# Fitting a minibinder to an archaeal helix-turn-helix protein

The chemical problem here is to cover a patch of hydrophobic side chains while accommodating the charged and polar groups around it. The target is an archaeal helix-turn-helix domain-containing protein, and the binder is a helical miniprotein of 76 residues. Every structure described, and every gain, loss or neutral effect, is a computational estimate rather than a measurement.

Target sequence: MWLELLQSVIAGNFEETLKETIAKLGMNVKEFSEASGVPEGTLYKIISGKRTNFRISTLKQIIGTVRKLEGYTHKHVIGVVTSRGALDVIGKTFRLNDKEVRIKEYPATTIEEEIIQGIRAEREGVKGLICGPIAANTLEKVVNIPIVSLRFEEGPLTNAIKKLAKKI

Starting binder: DNELDALRKIALRAIDEIGDDREQRRLKRVLRKMVNKVSDEYERFVASDDDDSEEVEEKYIRYLLIIILFIEFVAN

Structure prediction before any mutation:
């Protein structure tokens, strides 16, 4: 979004591209003015084509704001393929260094479903997968996005053992 | 133009520090398109004789500043 907007200055269609970009962000001009620090009147003149020689500092404010905001709307999505259904992290957003990451669950109850869901996740634009170790072995061969397999940690495994012991 | 070529090389170095190959390719594609447009404007500046040369020079210089801004965003 920010990259196409910056390119449009040189390509000669910045005014239309800016208007489209603000709309894609789900904003109106007043809201974008507040987010960018660019006066509302200045933005209207730029969008209308009445001001074509605006300052580079104004351009920097506009592009920087779009880049910041698109990071929130174009989140990197990590797919979690699991046979256990919903996780506490479903729909959660994580801030990792300079990235904002959203978790999407791909439910599966069998290994075959895990593989199908992993392939579906890649096709839907997911940037990485978390799945069980068995499915991961196959998915590593058929998808091109990074895969991390879930491994038992001492705490959760110990709790599961205790739980099972009460039932036997 | 030496200035444009210097900026292109600086931009490529900044892009090369990005770890995501897909993002590198996107940035390189956009850089190429911008450099080509600015190069065309430089040729018009060099070829302009009289009344239009000042306006063409201002446009060329503005485009160089936009490439500097691109480098700034890529590096940060």
């Amino acid at each position: 979004m920010w990259l196409e907007l910056l390119q449009s200055v040189i390509a000669g269609n910045f005014e239309e591209t800016l208007k489209e970009t603000i709309a894609k962000l789900g904003m109106n001009v007043k809201e974008f003015s507040e987010a960018s620090g660019v006066p509302e009147g200045t933005l209207y003149k730029i969008i209308s084509g009445k001001r074509t020689n605006f300052r580079i500092s104004t351009l920097k404010q506009i592009i920087g704001t779009v880049r910041k905001l698109e990071g929130y709307t174009h989140k990197h999505v990590i797919g979690v393929v699991t046979s256990r259904g919903a996780l506490d992290v479903i729909g959660k957003t994580f801030r990792l260094n300079d990235k904002e990451v959203r978790i999407k669950e791909y439910p599966a109850t069998t290994i075959e479903e895990e593989i199908i869901q992993g392939i579906r996740a890649e096709r839907e634009g997911v940037k990485g997968l978390i799945c069980g170790p068995i499915a991961a072995n196959t998915l590593e061969k058929v998808v091109n996005i990074p895969i991390v397999s879930l491994r038992f940690e001492e705490g959760p495994l110990t709790n599961a053992i205790k739980k099972l012991a009460k039932k036997i | 133009d030496n200035e444009l070529d210097a900026l292109r090389k600086i931009a490529l170095r900044a892009i090369d520090e990005i770890g995501d190959d897909r993002e590198q390719r996107r940035l390189k594609r956009v850089l190429r398109k911008m450099v080509n447009k600015v190069s065309d404007e430089y040729e018009r500046f060099v070829a302009s004789d009289d009344d239009d040369s000042e306006e063409v020079e201002e446009k060329y210089i503005r485009y160089l500043l936009i490439i500097i801004l691109f480098i700034e965003f890529v590096a940060n």

The binder presents its second and third helices to the target. Each step makes several substitutions in the incumbent, the best design so far, and is compared with it.

## Around the target's L3, I10 and I56

Step 1 makes Y63F and I66M in the binder's third helix. Y63 rests against target I10, while I66 nestles among target L6, V9, I10 and L59. Predicted affinity is severely compromised. The variant cannot be placed reliably on the target, so there are no new contacts to read. Losing the tyrosine hydroxyl could matter, as could trading a branched side chain for a longer, more flexible one.

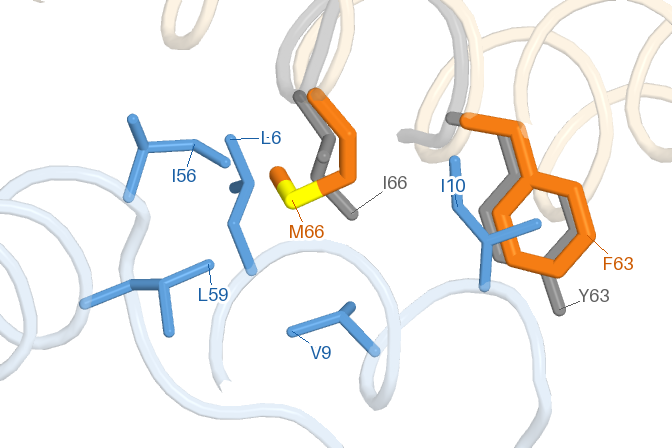
I66M and Y63F near target L6, V9, I10, I56 and L59, with old side chains in gray, new ones in orange and target residues in blue. These views use one predicted model apiece and draw its polar contacts as dashes; some don't hold up in repeat predictions, and the text doesn't count them.

Step 2 combines L27I, K33L, R62I and Y63L. L27 touches target W2 and L3, K33 grazes Q7, and Y63 meets I10. R62 lies against target I56 and hydrogen-bonds to the backbone of F54. The computed outcome is a large loss of binding, with no dependable bound arrangement. Isoleucine cannot donate the arginine's side-chain hydrogen bond, which is one plausible cost among several.

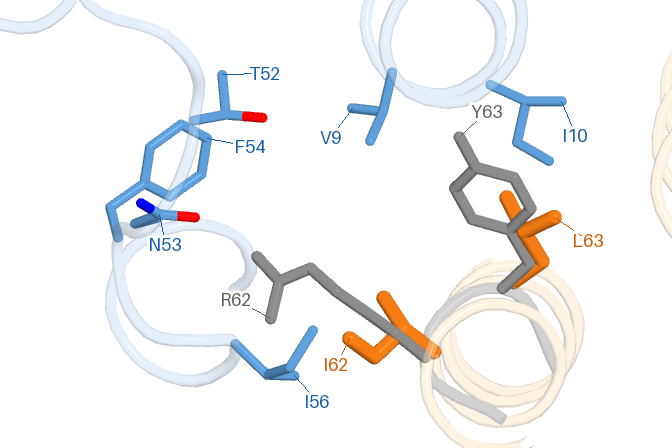
R62I and Y63L beside target V9, I10, T52, N53, F54 and I56.

Step 3 tries V38M, R62M, F70W and E72W. V38 contacts target I10, R62 bonds to the F54 backbone, F70 covers L3 and L6, and E72 forms a salt bridge with K60. This binder is predicted to be far weaker than the incumbent. Its position is uncertain, but the chemistry suggests that polar anchors are lost while the tryptophans crowd the interface.

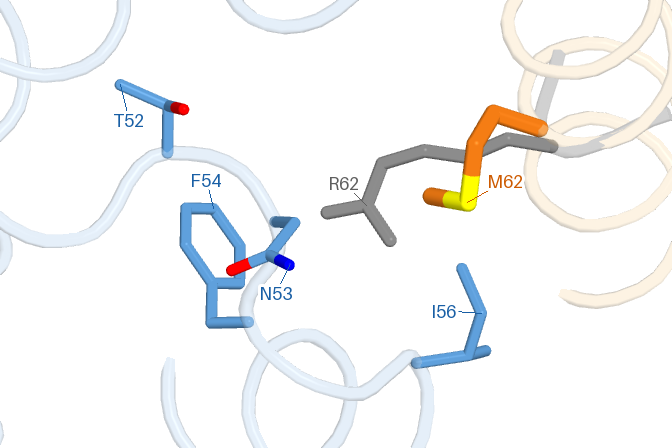
R62M near target T52, N53, F54 and I56, with the variant laid onto the earlier design's pose.

Step 4 pairs V30L with R62I. V30 sits against target L3 and Q7, and R62 reaches into the target's loop at F54. The pair sharply weakens predicted affinity, and no trustworthy complex emerges. Hydrophobic replacements for R62 have now repeatedly accompanied large losses, hinting that its hydrogen bond matters, although the larger leucine at 30 may also fit poorly.

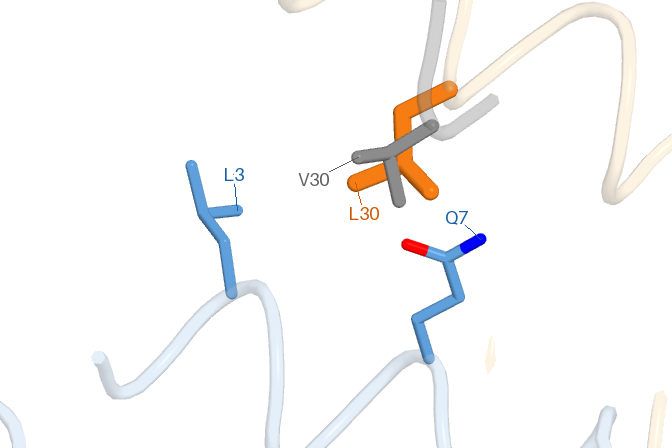
V30L beside target L3 and Q7.

## The W2 corner and the K60 flank

Step 5 makes N2H and L27A. Binder N2, in the first helix, has no consistent contact with the target, whereas L27, in the second, leans on target W2 and L3. Predicted affinity improves, and this variant becomes the incumbent. A27 touches only L3, H2 stays out of the interface, and binder F73 gains a contact with target K60. The smaller side chain may let the helices settle more comfortably, though an indirect contribution from N2H cannot be excluded.

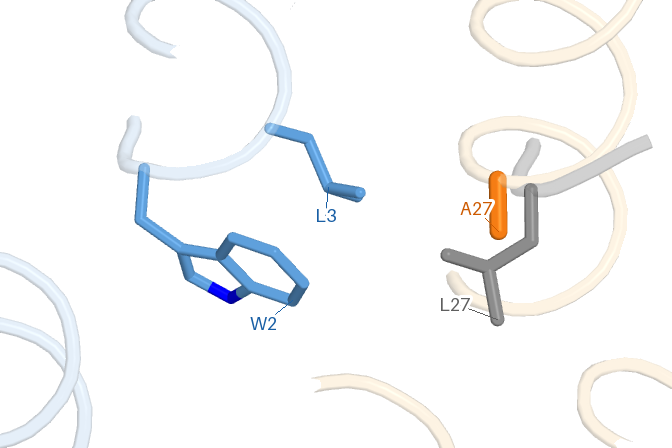
L27A next to target W2 and L3.

Step 6 introduces R26H, A27M, R62M and L69I. R26 touches target L3 and pairs with E4, A27 meets L3, R62 engages F54 and I56, and L69 lies on L59 and K60. The modelled result is a loss of binding. H26 gives up the salt bridge and only brushes L3, while M62 loses steady contact altogether. M27 still reaches target L3, but binder V30 no longer does, and I69 shifts to target L6, I56 and K60. The missing polar interactions are a likely cost.

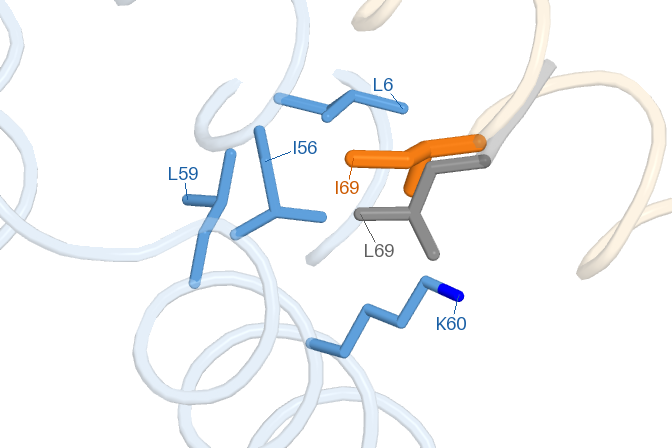
L69I among target L6, I56, L59 and K60.

Step 7 changes the binder's C-terminal end with L69M, E72Y, F73I and N76Q. L69 contacts target L59 and K60, and E72 pairs with K60. F73 spans target W2, K60, I63, G64 and R67, and both F73 and N76 make backbone hydrogen bonds to R67.

The variant is expected to bind far less well than the incumbent. Y72 touches target K60 without balancing its charge, and I73 no longer reaches K60 or G64. M69 adds target I56 as binder R62 lets go of it, and hydrogen bonding to R67 persists. Losing the salt bridge and the broad aromatic ring probably outweighs what is retained.

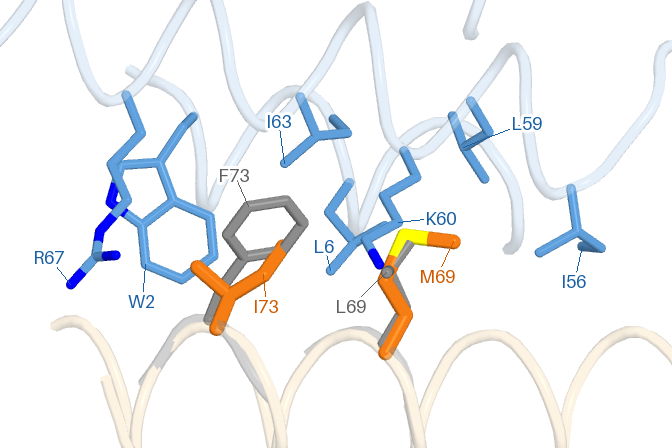
F73I and L69M against target W2, L6, I56, L59, K60, I63 and R67.

Step 8 makes E23F, E43R, F45A and L65Q. E23 only skims target L3, E43 and F45 lie away from the interface, and L65 touches target I56. These substitutions improve predicted affinity, and all are carried forward in the new incumbent. F23 now lies against target W2 and L3, while R43 and A45 make no lasting contact. Q65 keeps target I56, although binder R62 loses it. Putting an aromatic ring in place of a carboxylate beside a hydrophobic corner is the most evident explanation, but this step does not isolate it.

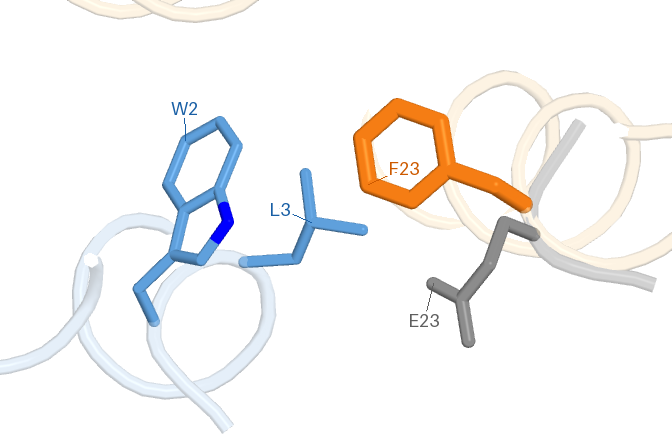
E23F beside target W2 and L3.

## The charged rim and the patch it borders

Step 9 tests F23L, R26E, K37L and I61G. F23 covers target W2 and L3, R26 touches L3 and pairs with E4, K37 rests on I10, and I61 has no regular target contact. Predicted affinity is compromised. L23 scarcely reaches L3, and E26 puts a negative charge close to target E4. L37 extends to target A11, while G61 remains uninvolved. Charge repulsion and poorer coverage of the corner seem the likeliest causes.

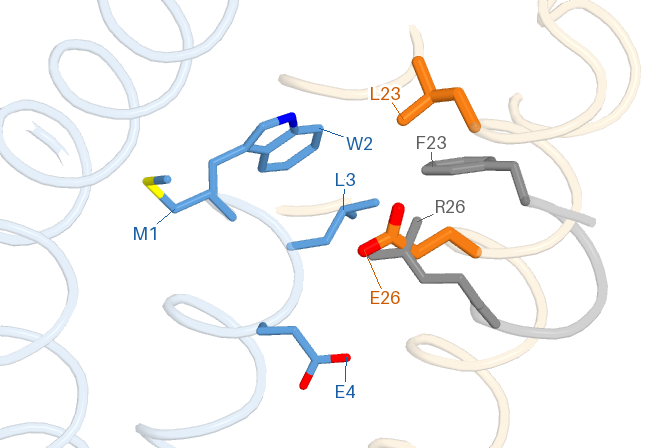
R26E and F23L near target M1, W2, L3 and E4.

Step 10 combines K33E, K37R, E72R and F73L. K33 now lies against target Q7, K37 meets I10, E72 pairs with K60, and F73 spans the surface from W2 to R67. The computed outcome is a loss of binding. E33 gains a hydrogen bond to target Q7 and R37 one to the backbone of A11. However, R72 brings a positive charge near target K60, and L73 loses K60 and G64. The new hydrogen bonds apparently cannot pay for the reversed charge and the smaller footprint.

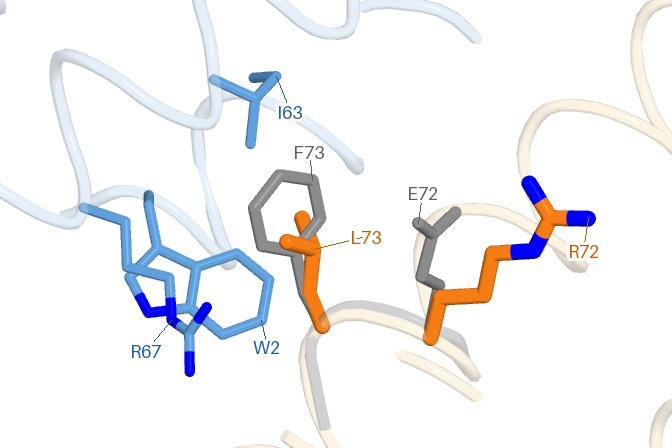
F73L and E72R with target W2, I63 and R67, the old binder laid onto the new pose.

Step 11 makes F23A and F70N. F23 shields target W2 and L3, and F70 shields L3 and L6. This binder is predicted to be much weaker than the incumbent, and it has no well-defined place on the target. Removing both rings presumably uncovers much of the hydrophobic surface around L3, though their separate contributions are unknown.

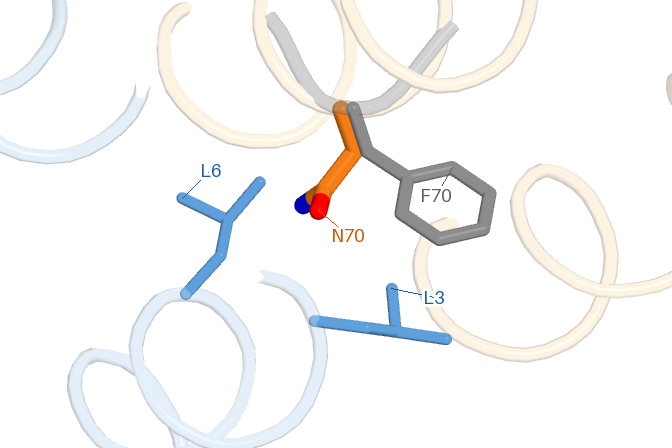
F70N beside target L3 and L6.

Step 12 pairs K59Q with I66V. Binder K59 makes no sustained contact, and I66 in this incumbent touches target L6, V9 and I10. The pair leaves predicted affinity about as it is, so the incumbent stays. V66 keeps the same neighbours and Q59 remains outside the interface. Valine shares isoleucine's beta branch, which the methionine of step 1 lacks, so shape may matter more than length here.

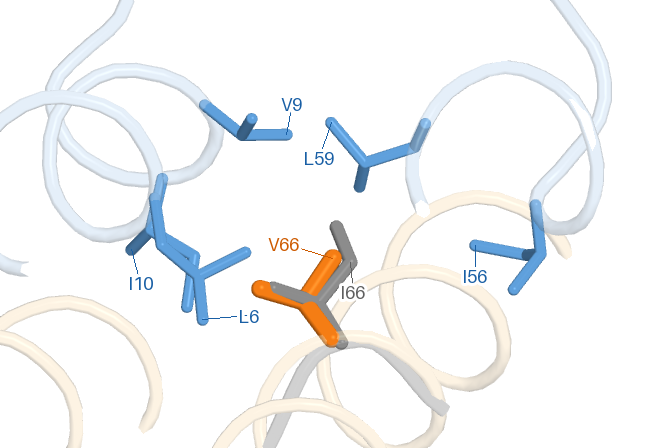
I66V among target L6, V9, I10, I56 and L59.

Step 13 introduces R26F, V30H, E72D and F73H. R26 engages target L3 and E4, V30 touches L3 and Q7, E72 pairs with K60, and F73 lies among W2, K60, I63, G64 and R67. Modelled affinity is heavily compromised, and the binding geometry is unresolved. Polar histidines probably suit these hydrophobic contacts poorly. Phenylalanine also cannot pair with target E4, and aspartate may be too short for K60.

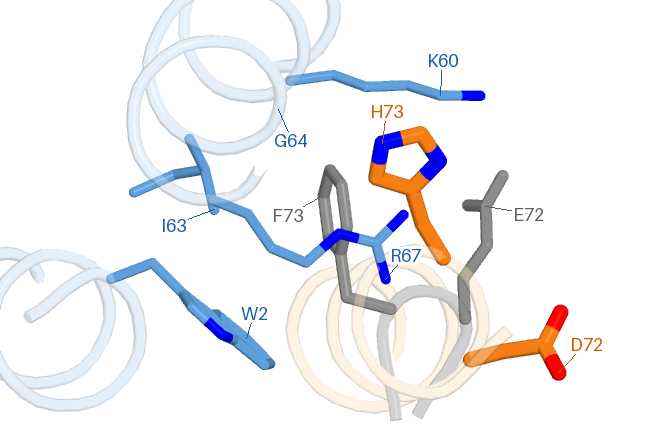
F73H and E72D near target W2, K60, I63, G64 and R67, with the variant laid onto the earlier design's pose.

Step 14 makes K33N and I61G. K33 contacts target Q7, while I61 sits outside the interface. The predicted outcome is no real change in binding, and neither substitution is kept. N33 only grazes Q7, and G61 has no steady contact. The lysine's contact therefore seems peripheral, and I61G looks an unlikely cause of the loss in step 9.

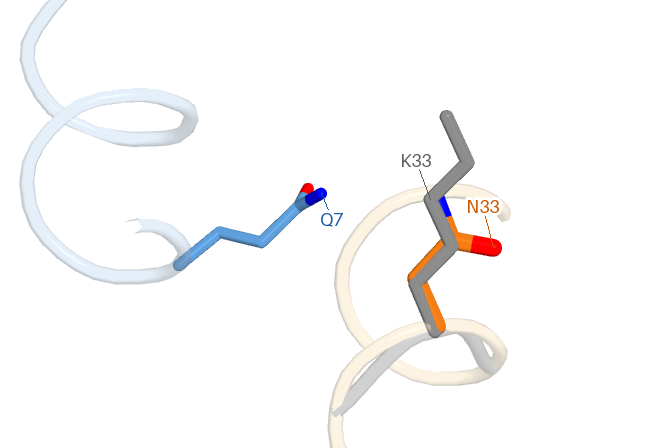
K33N beside target Q7.

Step 15 combines R26V and E72P. R26 touches target L3 and forms a salt bridge with E4, while E72 forms one with K60. The variant is expected to bind far more weakly than the incumbent, and no credible complex is found. Neither new side chain can form a salt bridge, and proline may also distort the binder's third helix.

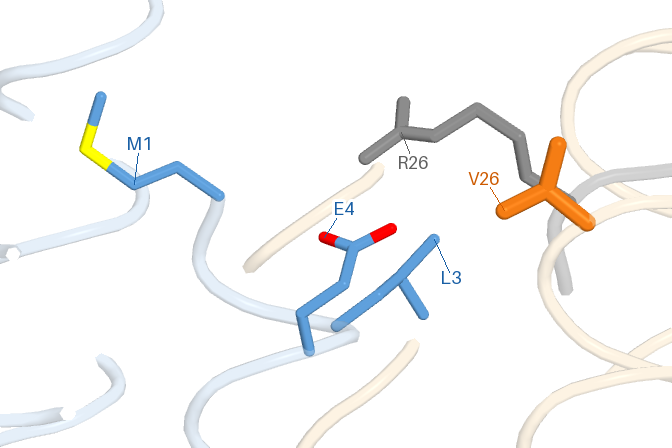
R26V near target M1, L3 and E4, with the variant laid onto the earlier design's pose.

## The interface as a whole

The best design is the one from step 8, carrying N2H, E23F, L27A, E43R, F45A and L65Q. Its interface is modelled with confidence, and its predicted binding is far better than that of the starting design.

Final binder: DHELDALRKIALRAIDEIGDDRFQRRAKRVLRKMVNKVSDEYRRAVASDDDDSEEVEEKYIRYLQIIILFIEFVAN

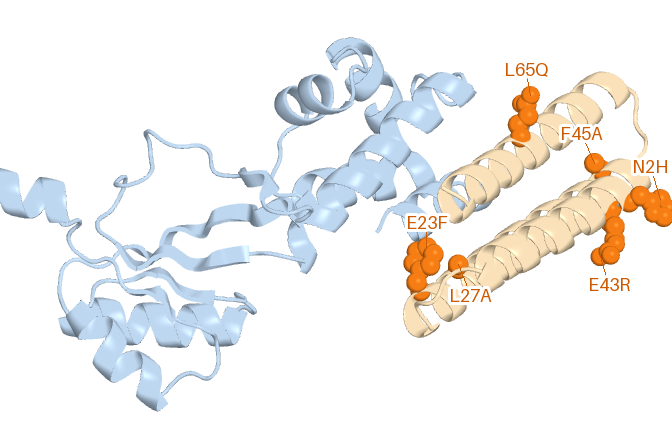
The final complex, with the target in pale blue, the binder in pale orange and side chains that differ from the start as orange spheres.

Because substitutions come in groups, the preferences of single positions remain inferences. The predictions favor broad hydrophobic coverage from binder F23 on target W2 and L3, F70 on L3 and L6, and F73 between W2 and R67. Between these rings they favor compact side chains: alanine at 27, valine at 30, and isoleucine or valine at 66. Binder M34, K37, V38 and Y63 surround target I10, and L69 covers L59 and K60.

At the rim, the predictions favor complementary polar groups, with binder R26 facing target E4, E72 facing K60, and R62 donating a hydrogen bond to the F54 backbone. Binder positions 33, 59 and 61 appear more forgiving. The changes to avoid, on this computed evidence, are placing like charges opposite target E4 or K60, swapping the polar anchors for hydrophobic residues, and replacing the interface phenylalanines with smaller or more polar side chains.